The surface this antibody covered on the large ribosomal subunit protein eL30, from a Hadesarchaea archaeon, ran from a helix near the N-terminus, across the edge of a strand, to a largely nonpolar loop. It offered a binder charged side chains, exposed backbone and a few greasy patches.

The target sequence: MDMEKELARAMQTGKVVLGTDRSLKAVKRGEAKLVILASNCPEDVADDFKHYSKISELKVIHLDKNSRELGIICGVPFTVNVLAVIDPGDSAILSAVGSG

The starting antibody Fv, with its heavy and light variable domains: VH: DVQLQESGPSLVKPSQTLSLTCSVTGDSDSAPRMSWIRKFPGNRLEYMGFVYYEEYAAYNPSLKSRISITRDTSKNQYYLDLNSVTTEDTATYYCANVLKGYWGQGTLVTVSA VL: DIVLTQSPATLSVTPGNSVSLSCRASQSVSTLLHWYQQKSHESPRLLIKYTSESASGIPSRFSGSGSGTDFTLSINSVETEDFGMYFCQQQYGALSTFGGGTKLEIK

Modelled complex:
Amino acid sequence: MDMEKELARAMQTGKVVLGTDRSLKAVKRGEAKLVILASNCPEDVADDFKHYSKISELKVIHLDKNSRELGIICGVPFTVNVLAVIDPGDSAILSAVGSG
Amino acid sequence: DVQLQESGPSLVKPSQTLSLTCSVTGDSDSAPRMSWIRKFPGNRLEYMGFVYYEEYAAYNPSLKSRISITRDTSKNQYYLDLNSVTTEDTATYYCANVLKGYWGQGTLVTVSA
Amino acid sequence: DIVLTQSPATLSVTPGNSVSLSCRASQSVSTLLHWYQQKSHESPRLLIKYTSESASGIPSRFSGSGSGTDFTLSINSVETEDFGMYFCQQQYGALSTFGGGTKLEIK
């Protein structure tokens, strides 16, 4: 399963929010189905999202891509520390994470 | 089905601003990124930029400060503004969700004195 | 900017024969490369997405391959409706770009 391709597909055909604050809001509203953290995401930020995964069905993963690389994959001109998948669109991104 | 329609002037004078609207009908929930692309005489395609749900926008560096792409989610419309046009901006302009395969029919805009 | 160079610029073919169209990127675009057909007075039609995945409703005679910087669109047994322009597009990073196109015409 190619996570880079599936994230790009989710950006193009689904709904993904980018950024720490926007992602946390989506998680708190119960809208997020998956959170992806950059490899260099600050630990205190990552811990906030991991807390929500412990108290809900939310999956939180680290991608082995830093925030610059994650921005490139998402097709945006800025770095991305955190993103939240709201709608996978045509992607297999929800099934690609370590659940299966 | 999703339908995309470009609208705006077919003739613009040099130095003016070209303003186009892309109207989306049908299942709009499937259009996360809306792109503007133009085709020049001679069949060259140029990706102009996009806007994404959260009002992110990114633009072709060759168009830099001349271009603005925005959306109005309440009207399900997307806008292209291109400032300070010259005859070299004469092209057919498309709005598109390219990977879903939804393209407008295109609108020819001629820039002429 | 990632420059996509398509070759040949024009390809003349007798219907029934097979052809290959080349797209080369100035730097790696991973597999994030797509192919379009555009006929006169029509909007572009997505043929192949992500290097090798057929778009919905595309005949099986169209296929794609490659990775990184070197990509190919193959058309087996060209039909008369296949004549027109073919473009590759990359979506690696914030700025997408298109190739200059290959015109497929009847020999």

Residues are numbered sequentially along each chain, without a standard antibody scheme. Nothing here was made or tested in a lab, so every structure, contact and effect on binding is a prediction. Each candidate was built from the incumbent, the best design up to that point, and compared with it.

The first candidate was light-chain E53W. This CDR-L2 glutamate formed salt bridges with K5 and R9 on the target's helix. The candidate scored far below the incumbent, and the antibody could no longer be placed on the target with confidence. With no other substitution involved, the likely explanation was that a bulky, neutral ring could not replace an acid between positive charges.

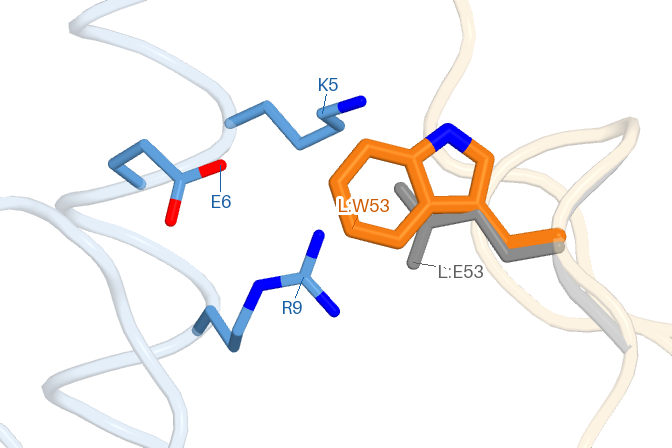
Light-chain E53W laid onto the earlier pose near target K5, E6 and R9, with the old side chain in gray, the new one in orange and target residues in blue. Each close-up shows one of several predicted models, with close polar atoms joined by dashes; the text follows the consensus of the predictions, so the two can differ.

Next came heavy-chain Y52A + light-chain E53F. The CDR-H2 tyrosine lay against target M11 and hydrogen bonded to the backbone of M11 and V16, while the glutamate paired with K5 and R9. Again the candidate fell far below the incumbent, with no reliable pose. Losing the acid might have been enough, so the cost of trimming the tyrosine remained unclear.

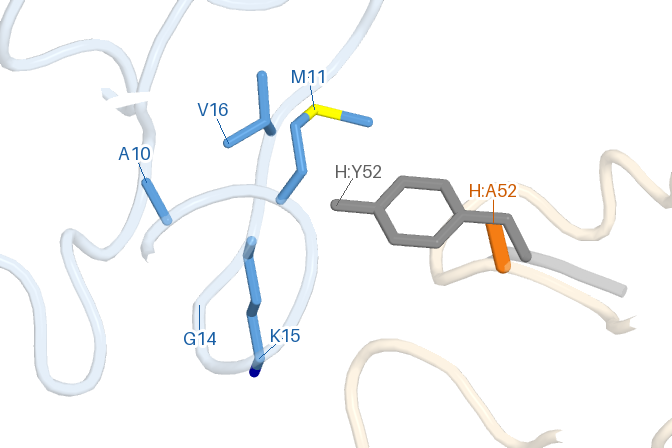
Heavy-chain Y52A beside target A10, M11, G14, K15 and V16.

Light-chain S30A + Y50E altered a CDR-L1 serine that grazed target E4 and a CDR-L2 tyrosine that rested on K5 and R9. It scored far below the incumbent and gave no trustworthy pose. Another acid might seem suited to those basic residues, but their long side chains also offer a surface for an aromatic ring. Losing that packing was a plausible cause, though the serine's share was unknown.

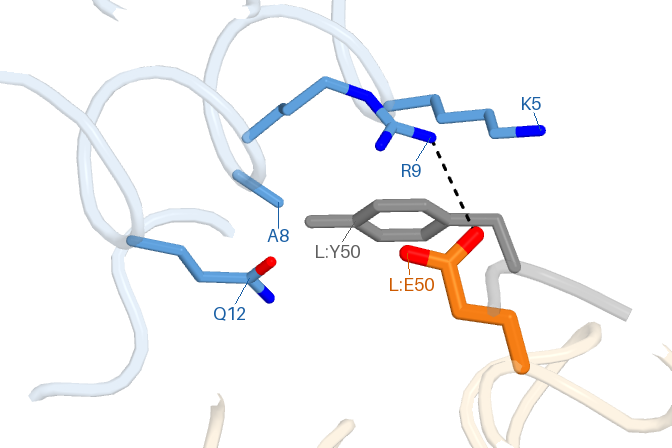
Light-chain Y50E beside target K5, A8, R9 and Q12.

In heavy-chain Y53D + L99I, the outgoing CDR-H2 tyrosine leaned on target K15 and the CDR-H3 leucine on Q12. This pair came out about level with the incumbent, which stayed. The isoleucine kept the Q12 contact, as a similar side chain might, while the aspartate only brushed K15. An opposite charge nearby evidently did not guarantee a salt bridge.

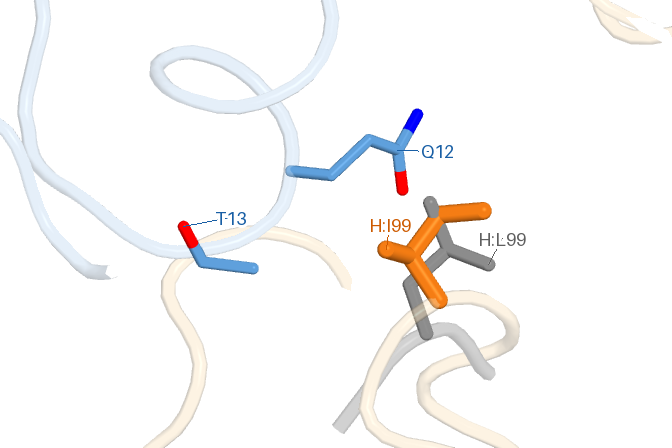
Heavy-chain L99I beside target Q12 and T13.

Heavy-chain A58V enlarged a CDR-H2 alanine that sat against P77 in the target's loop. It scored above the incumbent and took its place. The valine still met P77, although heavy-chain Y56 lost touch with target F78. The branched side chain probably fitted more snugly against the proline ring.

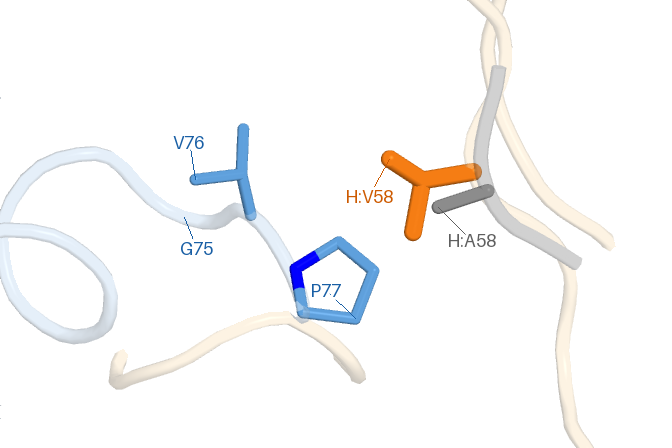
Heavy-chain A58V beside target G75, V76 and P77.

With V58 in place, heavy-chain P32M + light-chain Y92S replaced a CDR-H1 proline lying on target Q12 and T13 and a CDR-L3 tyrosine lying on I72. The result was far below the incumbent. The pose shifted, the methionine moved onto K15, and the serine found no steady partner. Heavy-chain K100 lost a salt bridge to target D90, which light-chain K49 picked up. Either the rigid proline or the large tyrosine could have been keeping the antibody seated.

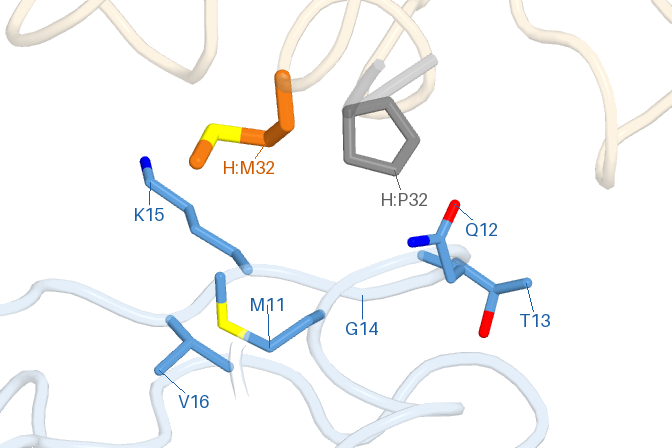
Heavy-chain P32M beside the target stretch from M11 to V16.

Heavy-chain E54D + V98G changed residues in CDR-H2 and CDR-H3 that had no steady contact with the target. The candidate scored above the incumbent and succeeded it. The new aspartate formed a salt bridge with target R22, while neighboring heavy-chain E55 gave up its own, and heavy-chain Y52 gained a hydrogen bond to the M11 backbone. Heavy-chain Y53 lost its bond to the G14 backbone, and light-chain L32 left K5. The shorter acid may have met R22 at a better angle, or the glycine, still out of contact, may have let its loop settle. Both substitutions were carried forward.

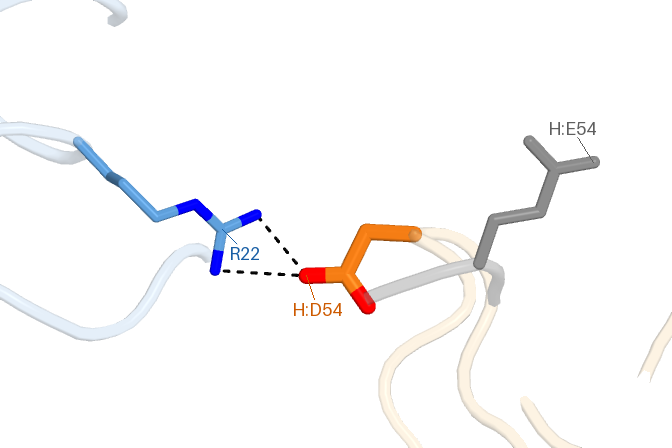
Heavy-chain E54D beside target R22.

Heavy-chain Y53G + light-chain L32F removed the ring on target K15 and enlarged a CDR-L1 leucine that touched A8. It roughly tied with the incumbent and was not kept. The phenylalanine spread across K5, A8 and I73, but the glycine held nothing and heavy-chain D54 let go of R22. Gains and losses may have canceled.

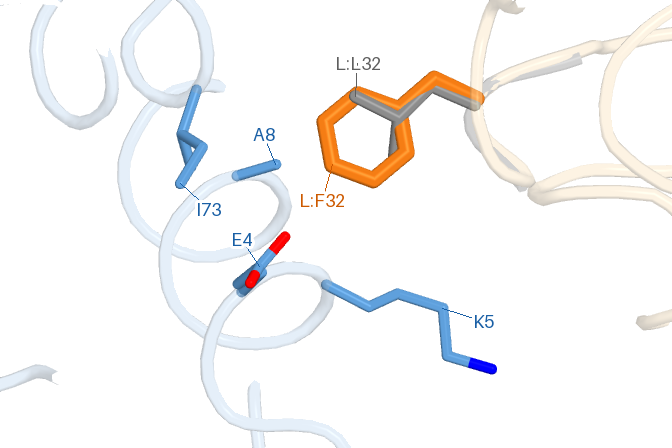
Light-chain L32F beside target E4, K5, A8 and I73.

Heavy-chain Y52Q + Y53W swapped neighboring tyrosines, one engaging target M11 and the V16 backbone, the other resting on K15. This candidate scored below the incumbent. The glutamine kept the bond to V16 but lost M11, while the tryptophan covered K15, V17 and I86. Light-chain G93 also lost its backbone hydrogen bond with target I72, and light-chain A94 came off V76. The broader ring apparently could not offset these losses, though the pairing left the cause open.

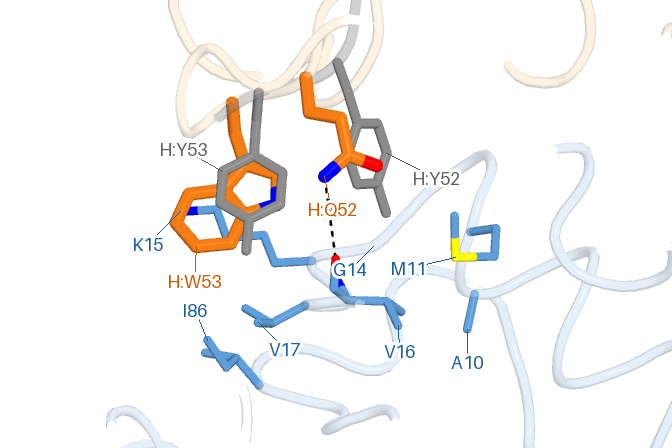
Heavy-chain Y52Q + Y53W beside target A10, M11, G14, K15, V16, V17 and I86.

Heavy-chain D29N neutralized a CDR-H1 aspartate that lay close to the like charge of target D87. It landed about even with the incumbent, which remained. The asparagine made only glancing contact with K15, and any repulsion it relieved had presumably been weak.

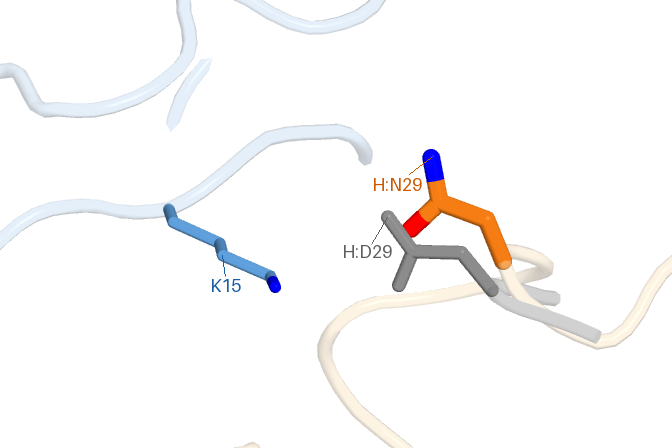
Heavy-chain D29N beside target K15.

Heavy-chain Y53F took the hydroxyl off the ring that rested on target K15. It scored neither clearly above nor below the incumbent and was set aside. The phenylalanine lay against K15 and V16, suggesting that the hydroxyl had contributed little.

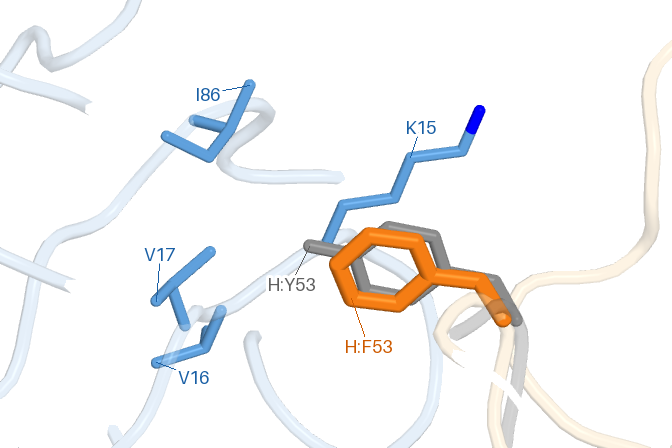
Heavy-chain Y53F beside target K15, V16, V17 and I86.

Light-chain Y50K + Y92W replaced the tyrosine on target K5 and R9 and the one on I72. The candidate dropped far below the incumbent, and its placement became uncertain. Lysine gave up the ring, as glutamate had at position 50, and added a positive charge beside a basic patch. Tryptophan might also have been too large at 92, and the effects could not be separated.

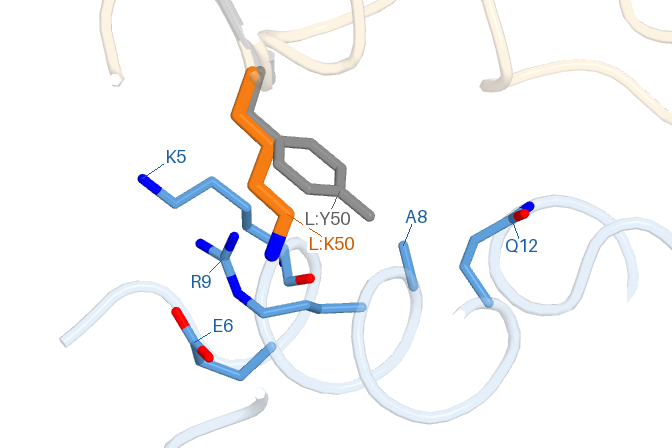
Light-chain Y50K laid onto the earlier pose near target K5, E6, A8, R9 and Q12.

Heavy-chain Y52N + K100L changed the tyrosine on target M11 and V16, along with a CDR-H3 lysine that touched T13 and paired with D90. It scored below the incumbent. The asparagine scarcely reached V16, the leucine had no lasting contact, and heavy-chain R33 stopped packing against target Q12. Both replacements were shorter and seemed unable to do their predecessors' polar work.

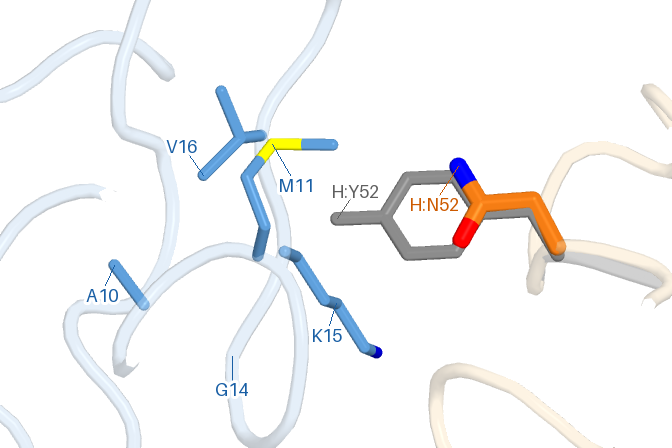
Heavy-chain Y52N beside target A10, M11, G14, K15 and V16.

Light-chain L32V + Y92N shrank the side chains on target A8 and I72. The pair finished far below the incumbent. Neither new residue held on to the target, and heavy-chain K100 lost its bridge to D90. Uncovering both nonpolar spots probably loosened the light chain's predicted grip.

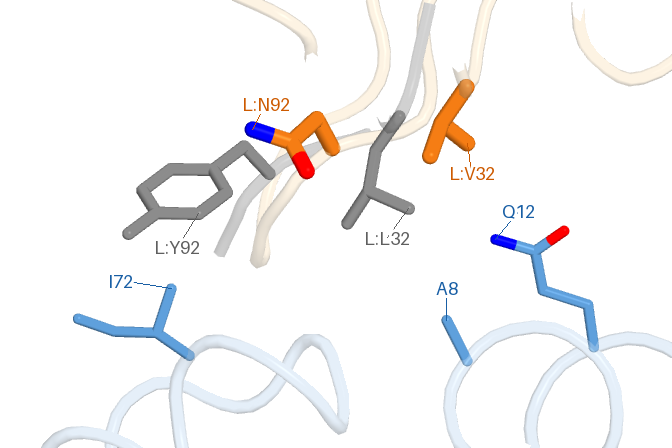
Light-chain L32V + Y92N beside target A8, Q12 and I72.

Heavy-chain Y53W + Y56M replaced the CDR-H2 tyrosines on target K15 and F78. This candidate scored above the incumbent and became the new one. The tryptophan covered K15 and V17 and hydrogen bonded to the V16 backbone, while the methionine nestled against V76 and F78. An indole supplies both a broad face and a hydrogen bond donor, and a flexible methionine can follow an uneven greasy surface. Neither was tried alone, and tryptophan had earlier scored below the incumbent alongside Y52Q, so any benefit from it probably depended on its neighbors.

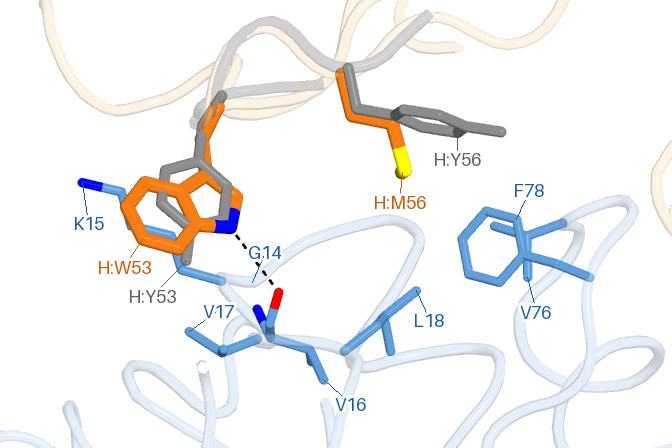
Heavy-chain Y53W + Y56M beside target G14, K15, V16, V17, L18, V76 and F78.

Heavy-chain R33K exchanged a CDR-H1 arginine that packed against target Q12 and hydrogen bonded to it. The candidate scored about the same as the incumbent and was not adopted. Lysine preserved both interactions, although heavy-chain P32 slipped off target T13. Either long, basic side chain seemed adequate.

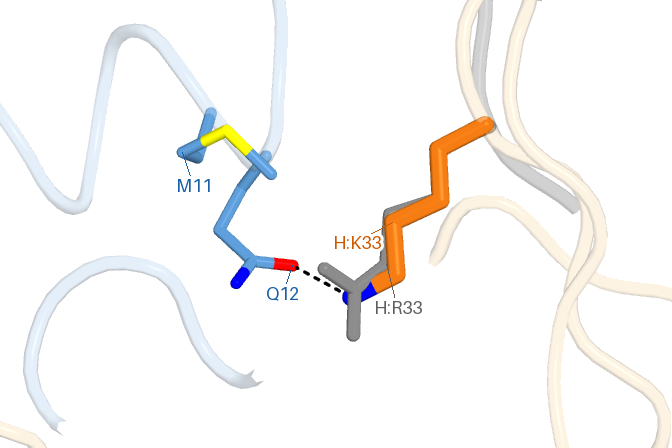
Heavy-chain R33K beside target M11 and Q12.

The best design overall carried heavy-chain Y53W + E54D + Y56M + A58V + V98G, with the light chain unchanged. It scored far above the starting antibody, and its interface was predicted with confidence.

Its sequence: VH: DVQLQESGPSLVKPSQTLSLTCSVTGDSDSAPRMSWIRKFPGNRLEYMGFVYWDEMAVYNPSLKSRISITRDTSKNQYYLDLNSVTTEDTATYYCANGLKGYWGQGTLVTVSA VL: DIVLTQSPATLSVTPGNSVSLSCRASQSVSTLLHWYQQKSHESPRLLIKYTSESASGIPSRFSGSGSGTDFTLSINSVETEDFGMYFCQQQYGALSTFGGGTKLEIK

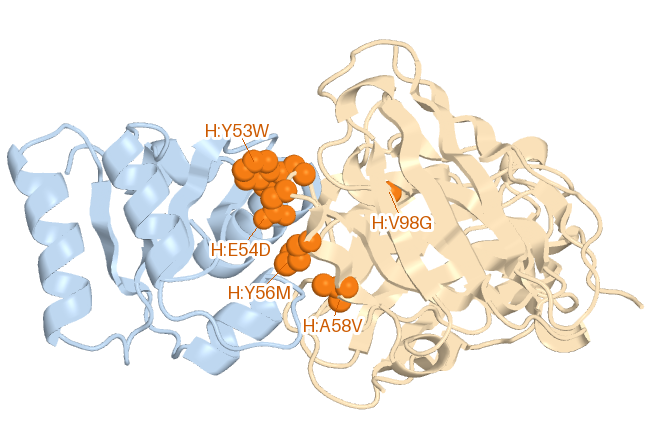
The whole final complex, with the target in pale blue, the antibody in pale orange and side chains that differ from the start as orange spheres.

On the target's helix, the predictions favored an acid at light-chain 53 for K5 and R9, with a tyrosine at light-chain 50 lying against them. Aromatics at the first position and charges at the second accompanied the loss of a reliable pose. Light-chain Y92 on target I72 also looked worth keeping, as did heavy-chain P32 at the helix's end, although these and Y50 were only ever changed in pairs. Around target Q12, heavy-chain 33 accepted arginine or lysine, and heavy-chain 99 appeared to accept leucine or isoleucine.

Along the strand, the predictions favored tyrosine at heavy-chain 52 for target M11 and the exposed backbone, with the more tolerant position 53 best filled by tryptophan in the company of heavy-chain M56. The target's V76, P77 and F78 suited nonpolar side chains, namely that methionine and a valine at heavy-chain 58, the only gain traced to a single substitution. Aspartate at heavy-chain 54, which arrived with glycine at 98, and lysine at heavy-chain 100 matched target R22 and D90. The moves to avoid were breaking the charge pairing on the helix and trading well-seated tyrosines at heavy-chain 52 or light-chain 92 for small polar residues.